# Nanobody substitutions against tryptophan synthase

The target was tryptophan synthase from Paenibacillaceae: MMSSMRSPLNVEAYRAAQERGEALLVGYLVAGDPTIEESFEMIQASAQAGIDIIELGVPSPDPFIDGEVIKRAHKRALDAGASASEGLLDLWRRVRREVPRPIWAMGYKNELVDEGLYRRLVSEGLIDALVLPDSSLEEQIRIQREVGESGIDVIRFINSGMDDATIREICDGATIIYAQSYSGTTGDPMASVNGLSVLCDRIRPHLPEGLLVAGFGLRSPDRVGKAVQSGFDGAVVGSVLVSRCENREKDYLYRLVAEMKLETMGSSTRG

The starting binder was this nanobody, numbered sequentially along its chain: EVQLVESGGGLVQAGGSLRLSCVASGILLSNTLMAWYRQPPGNERDWVATIFDDLTKYADSVKGRFTVSRDNAKNTLYLQMNSLEPEDTATYYCWDYALQIWGQGTLVTVSS

Computed backbone of the complex, before any changes:
Amino acid sequence: MMSSMRSPLNVEAYRAAQERGEALLVGYLVAGDPTIEESFEMIQASAQAGIDIIELGVPSPDPFIDGEVIKRAHKRALDAGASASEGLLDLWRRVRREVPRPIWAMGYKNELVDEGLYRRLVSEGLIDALVLPDSSLEEQIRIQREVGESGIDVIRFINSGMDDATIREICDGATIIYAQSYSGTTGDPMASVNGLSVLCDRIRPHLPEGLLVAGFGLRSPDRVGKAVQSGFDGAVVGSVLVSRCENREKDYLYRLVAEMKLETMGSSTRG
Amino acid sequence: EVQLVESGGGLVQAGGSLRLSCVASGILLSNTLMAWYRQPPGNERDWVATIFDDLTKYADSVKGRFTVSRDNAKNTLYLQMNSLEPEDTATYYCWDYALQIWGQGTLVTVSS
């Protein structure tokens, strides 16, 4: 029943989570935030606390899609020297070596694609997926074709504002879908969480073998639990972890991740 | 090498009690997220209980009867099982989220 995913580590993480009766917990952190060494410690702590997949952010001087918490993290990371020409790759190599979790590289086209960083990350075996939120479906398909034989999944995006024909088109050939509660209207965050169940039901018929991951706006253990109960294979948590890095609160980060992981227990598995 | 070793399993009559232990060797475990699972004969592995520091969570089927606890000085995770039922018959495993490893299991058989 395992999906058409290209990365062996993504396949194994999913299979192992199913064996434990859990949904996957994906943790987003910005590489190099608040410093290179502290970033490594925060990444390691999150994995030890129950993060199944590390979504590791490539710092950008213009993270225009991200909210303010994450924008500040990009600046701290760049100020700490976490760029491809400085400390980023050494940090990334250390995480790959010492933190036994799949790594999903998240970044903007300028840094990951235009400057060629993704090819280096792929050639060195340093990632299991690419997350490119400012890319088009056509670009995602092209890059997937380029990197698929290297065992890398290129994640596609669906948000609640898309019509069903668009959702069906995006799901065709997809291995991992990142479902976002995208407020096309100024919306109640509570309504966005409830909207994830509706969004899951709209996507699932078109993604029988792919991994469906709920993202964005999951700021508490309760919200992680609701996403899992909605039928998602995994949940992404980001800004709330990044806030702990901003405040250098490693113990609070660990506890928060553990609480979120507890909410992934007893998830339904797909047959 | 790092290992988790479960012990304390055995044959017990319905209504009885048993205490399982899971000892880590080769590493000092403190403040880690750990869990108990069980695998009934011919079935898949089922979650039983999870503990981190003072936080605990239990599967509905064992809530009120089982208690998970930890003794950091002994580097040991415990599962106290009371009011045992034949449906509790299984091989019990401990799991460490930080290490990503299972123990070898200890068999519990509850007779009617």

All structures and outcomes here were computed predictions, not laboratory measurements.

## CDR3 near the target's Arg101

The first mutant changed the binder's glutamine 100 to asparagine. In CDR3, Gln100 had rested against the target's Arg101. Predicted affinity increased, and this mutant became the template, the design on which further substitutions were made.

Asn100 left Arg101 and hydrogen-bonded to target Arg20, suggesting that the shorter side chain placed its amide more usefully. Other contacts shifted too: the binder's Tyr37 and Tyr97 lost their hydrogen bonds to target Glu22, while Tyr97 gained one to the target backbone at Gly50.

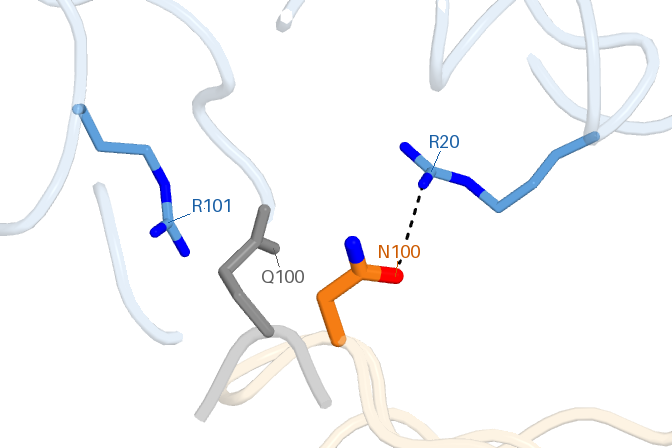
Glutamine 100 (gray) to asparagine (orange), with the target's Arg20 and Arg101 in blue. Only one of the repeated predictions is pictured each time, with dashes for its possible hydrogen bonds; the discussion ignores those that don't recur across predictions.

Next came alanine 98 to tyrosine, at a CDR3 position that had only grazed the target's Gln48 and Arg101. The mutant ranked worse and was set aside. Tyr98 lay against target Ala47, Gln48, Pro100 and Arg101, and its backbone hydrogen-bonded to that arginine. However, the binder's Tyr37 lost its hydrogen bond to the backbone of target Arg20, so fitting the ring may have disturbed the interface elsewhere.

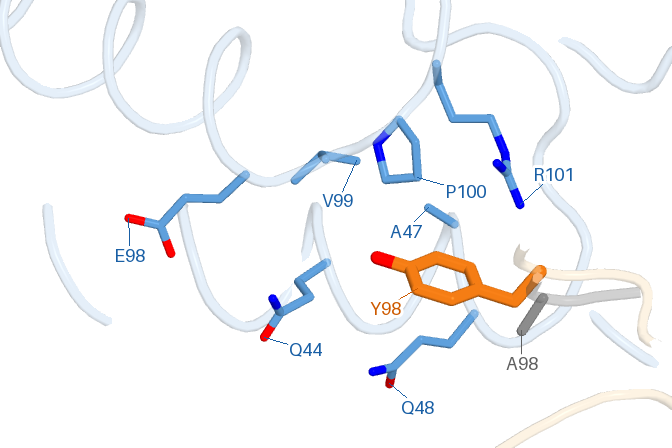
Alanine 98 to tyrosine, near target Ala47, Gln48, Pro100 and Arg101.

## CDR2 and CDR3 along the target's helices

In CDR2, phenylalanine 52 to tyrosine added a hydroxyl to a ring that had touched the target's Tyr254 and Ala258. The substitution was predicted to be helpful and was kept. Tyr52 contacted target Ala49 and Ala258, and the binder's Ala98 settled against target Gln48. No hydrogen bond appeared for the hydroxyl, so the benefit may have come from altered packing.

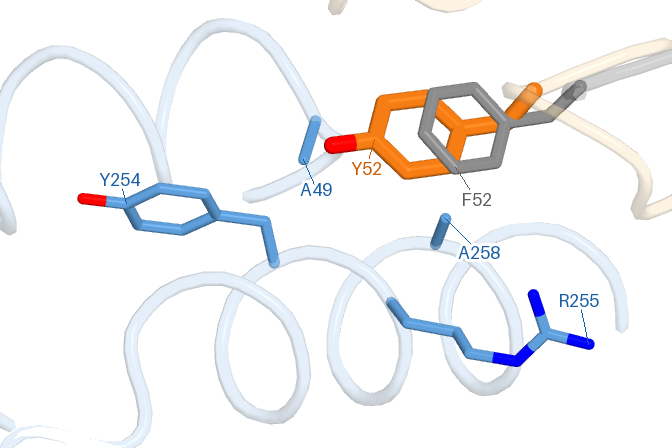
Phenylalanine 52 to tyrosine, with target Ala49, Tyr254, Arg255 and Ala258.

On this template, alanine 98 to phenylalanine enlarged the CDR3 side chain that touched target Gln48. Predicted affinity decreased sharply, and alanine stayed. The complex could not be modelled reliably, so no contacts explained the result. Possibly the loop, as it then stood, could not seat a large ring well.

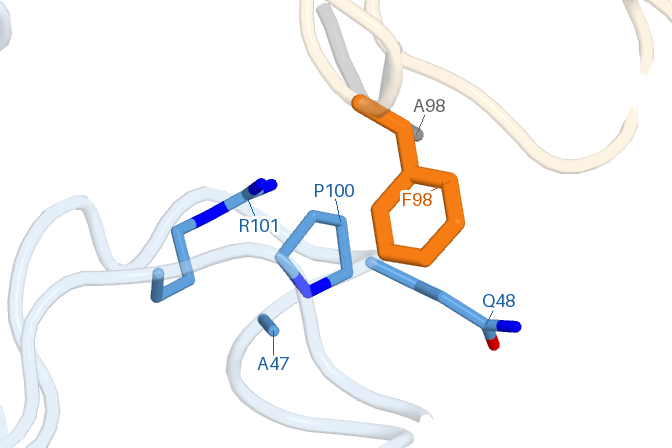
Alanine 98 to phenylalanine, with target Ala47, Gln48, Pro100 and Arg101.

Threonine 50 to isoleucine altered a CDR2 residue lying against the target's Leu262 and Met265. This mutant ranked far worse and was dropped, with no dependable binding geometry to inspect. Although both target partners were hydrophobic, the site may have lacked room for isoleucine or depended on threonine's hydroxyl.

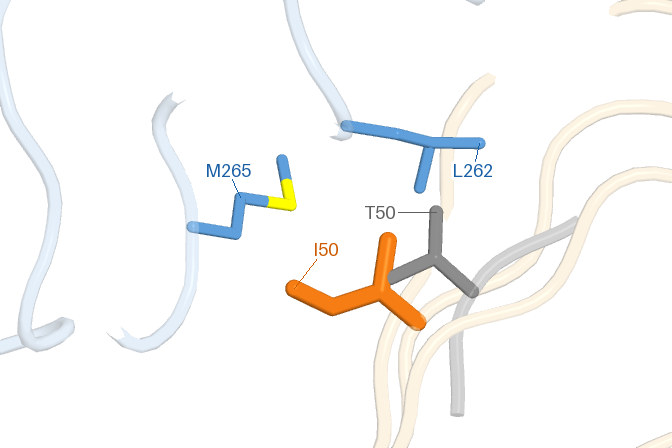
Threonine 50 to isoleucine, beside target Leu262 and Met265.

Also in CDR2, tyrosine 52 to lysine replaced the ring that touched target Ala49 and Ala258. The substitution was predicted to be very harmful, and the template kept Tyr52. The binder's placement became uncertain. A flexible, charged chain was probably a poor match for two alanine methyl groups.

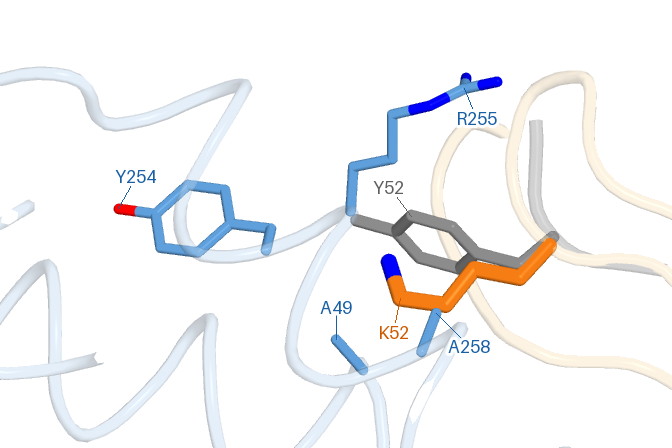
Tyrosine 52 to lysine, overlaid on the template's pose near target Ala49, Tyr254, Arg255 and Ala258.

## CDR3 and the target backbone

The next substitution was tyrosine 97 to aspartate. In the template, this CDR3 tyrosine touched the target's Gln48, Gly50, Asp52 and Arg101. It also hydrogen-bonded to the target backbone at Gly50, Ile51 and Asp52, and to the Asp52 side chain. Predicted affinity decreased greatly, and the mutant was discarded. No trustworthy complex emerged, but repulsion from the negatively charged Asp52 was a plausible cause.

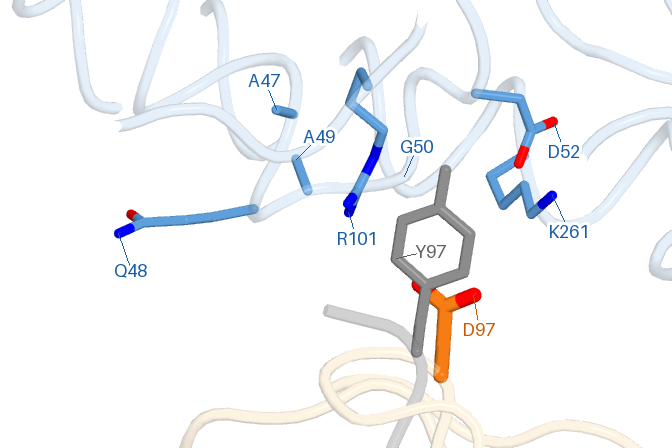
Tyrosine 97 to aspartate, near target Gln48, Gly50, Asp52 and Arg101.

Tyrosine 97 to asparagine removed the same ring from the same target contacts. The mutant ranked better and became the template. Asn97 hydrogen-bonded to the target backbone at Ala47 and Gln48, and through its own backbone to target Arg101.

The binder's CDR1 gained contacts as well. Thr32 and the backbone of Leu33 hydrogen-bonded to the backbone of target Gln48, and Leu33 met target Ala49. A smaller residue at 97 may have let CDR1 approach. Unlike the similarly sized aspartate, asparagine was also neutral and could donate side-chain hydrogen bonds to backbone carbonyls.

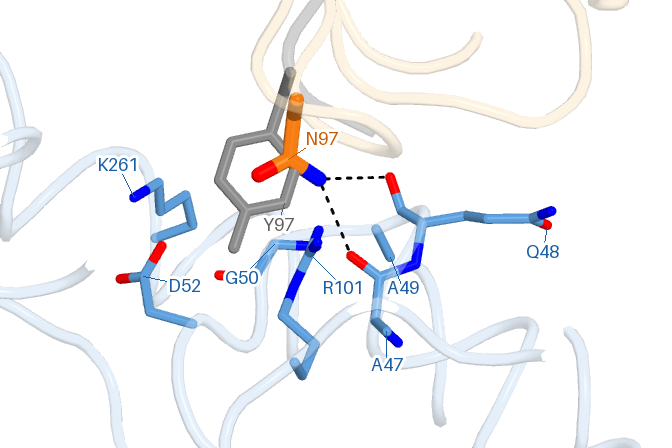
Tyrosine 97 to asparagine, near target Ala47, Gln48, Asp52 and Arg101.

## CDR2 and CDR1

Tyrosine 52 to valine shortened the CDR2 side chain that by then contacted target Ala49, Tyr254 and Ala258. It ranked far worse and was not kept. The modelling gave no reliable arrangement of the two proteins. Valine was hydrophobic but probably too short to span this patch, which, together with the lysine result, suggested a need for an aromatic ring.

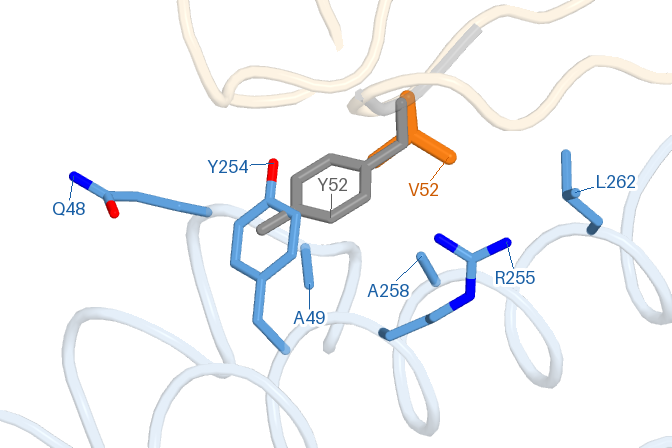
Tyrosine 52 to valine, near target Ala49, Tyr254 and Ala258.

In CDR1, leucine 29 to valine changed a residue with no persistent target contact. The substitution was predicted to be harmless but brought no clear gain, so leucine remained. Val29 likewise made no lasting contact, which probably explained the similar ranking, although the binder's Leu99 picked up a contact with target Pro100.

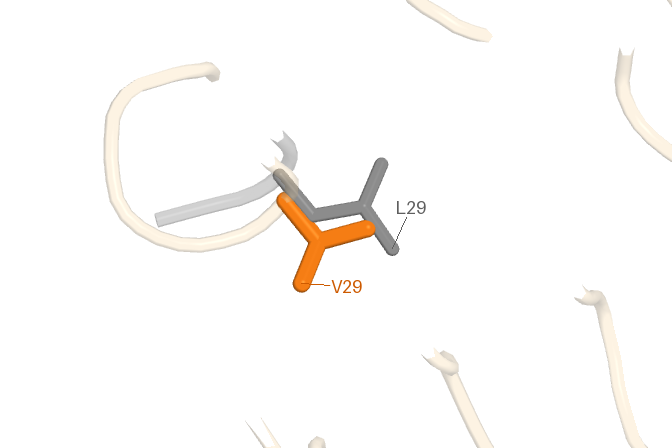
Leucine 29 to valine, with no target residue near enough to be drawn.

## CDR3 beside the target's Ala47 and Gln48

Asparagine 97 to lysine replaced the residue that hydrogen-bonded to target Arg101 and to the target backbone at Ala47 and Gln48. A large decrease in predicted affinity followed, and Asn97 was retained. The mutant could not be placed on the target with confidence. Lysine may have been too long for those backbone bonds, and it could have brought positive charge close to Arg101.

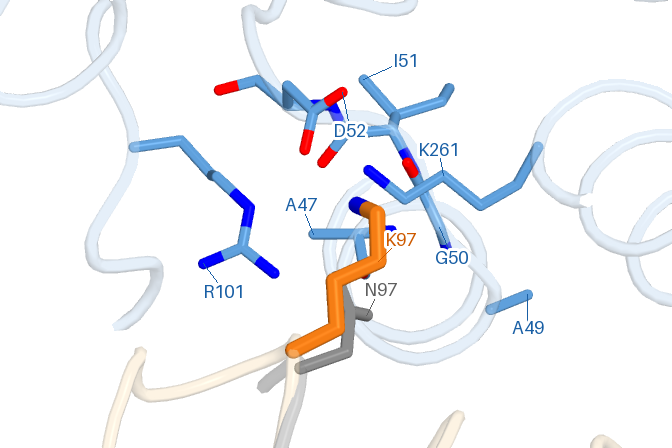
Asparagine 97 to lysine, overlaid on the template's pose near target Ala47, Gly50, Asp52 and Arg101.

Alanine 98 to phenylalanine was then tried on the template carrying Asn97. Here Ala98 touched target Gln48 and hydrogen-bonded through its backbone to target Arg101. Predicted affinity increased, and the substitution was carried forward. Phe98 kept that bond and spread across target Gln44, Ala47, Gln48, Val99 and Pro100, while the binder's Asn97 gained a side-chain hydrogen bond to Arg101.

This mutant differed from the earlier Phe98 mutant only in having asparagine instead of tyrosine at 97. The ring's predicted value therefore depended on its neighbour, perhaps because Asn97 positioned the loop so that the ring could fit.

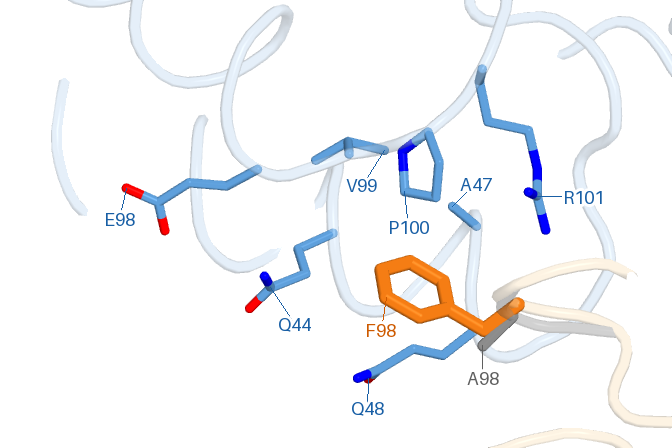
Alanine 98 to phenylalanine, near target Gln44, Ala47, Gln48, Val99, Pro100 and Arg101.

## The helix facing CDR2 and the backbone facing CDR3

Leucine 55 to asparagine changed a CDR2 residue that lay along a target helix, touching Arg255, Ala258, Glu259 and Leu262. The substitution was predicted to be strongly harmful and was rejected. No well-defined complex resulted. Leucine had probably covered the nonpolar parts of these residues, a role poorly suited to a polar amide of similar size.

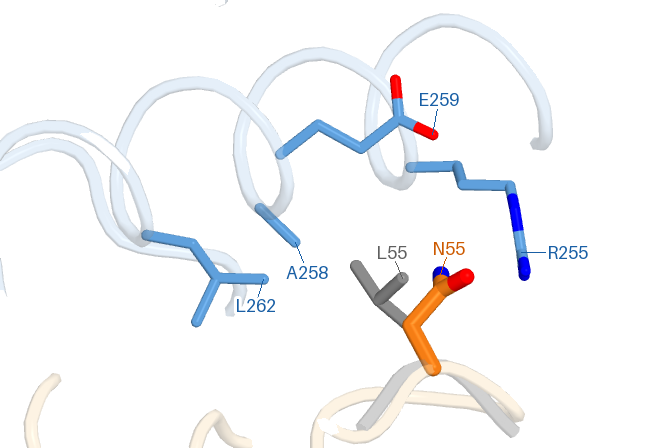
Leucine 55 to asparagine, overlaid on the template's pose with target Arg255, Ala258, Glu259 and Leu262.

In CDR3, asparagine 97 to glutamine added a methylene to the side chain that bonded to target Arg101 and the backbone of target Ala47 and Gln48. The mutant ranked far worse, leaving the template unchanged. Gln97 kept the Arg101 bonds and touched target Gly50, but lost the bonds to Ala47 and Gln48. The binder's Thr32, Leu33 and Tyr37 also lost contacts with target Gln48, Ala258 and Glu22, respectively. A new hydrogen bond from binder Lys57 to the backbone of target Leu262 apparently could not compensate for an amide that reached too far.

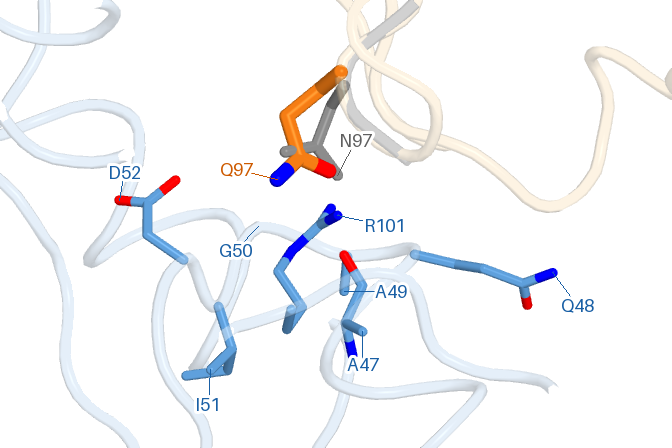
Asparagine 97 to glutamine, near target Ala47, Gln48, Gly50 and Arg101.

## The whole interface

The best design combined phenylalanine 52 to tyrosine, tyrosine 97 to asparagine, alanine 98 to phenylalanine and glutamine 100 to asparagine. It ranked far better than the start, and its interface was predicted with confidence.

Its sequence was: EVQLVESGGGLVQAGGSLRLSCVASGILLSNTLMAWYRQPPGNERDWVATIYDDLTKYADSVKGRFTVSRDNAKNTLYLQMNSLEPEDTATYYCWDNFLNIWGQGTLVTVSS

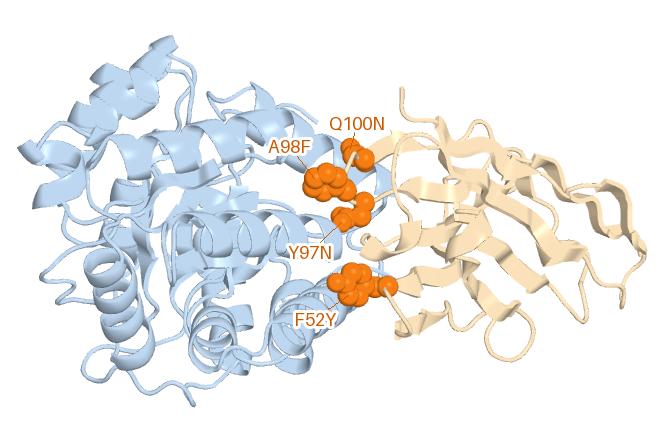
The final complex, with the target pale blue, the binder pale orange and the side chains that differ from the start as orange spheres.

In CDR3, the predictions favored a short, neutral amide at binder position 97, bonded to the target backbone at Ala47 and Gln48, with CDR1's Thr32 and Leu33 engaging the same stretch. With Asn97 present, they favored phenylalanine at 98 against the patch around target Gln48 and Pro100. Asparagine was preferred to glutamine at 100, although it was not among the final contacts.

In CDR2, they favored aromatic Tyr52 over target Ala49, Tyr254 and Ala258, with small Thr50 and hydrophobic Leu55 against target Leu262. The binder's Asp54 and Lys57 formed salt bridges with target Arg255 and Glu263, and its Tyr37, Trp95 and Trp102 lay against target Arg20, but no mutant tested these positions.

The predictions argued against aspartate, lysine or glutamine at 97, an aromatic ring at 98 beside Tyr97, lysine or valine at 52, isoleucine at 50 and asparagine at 55.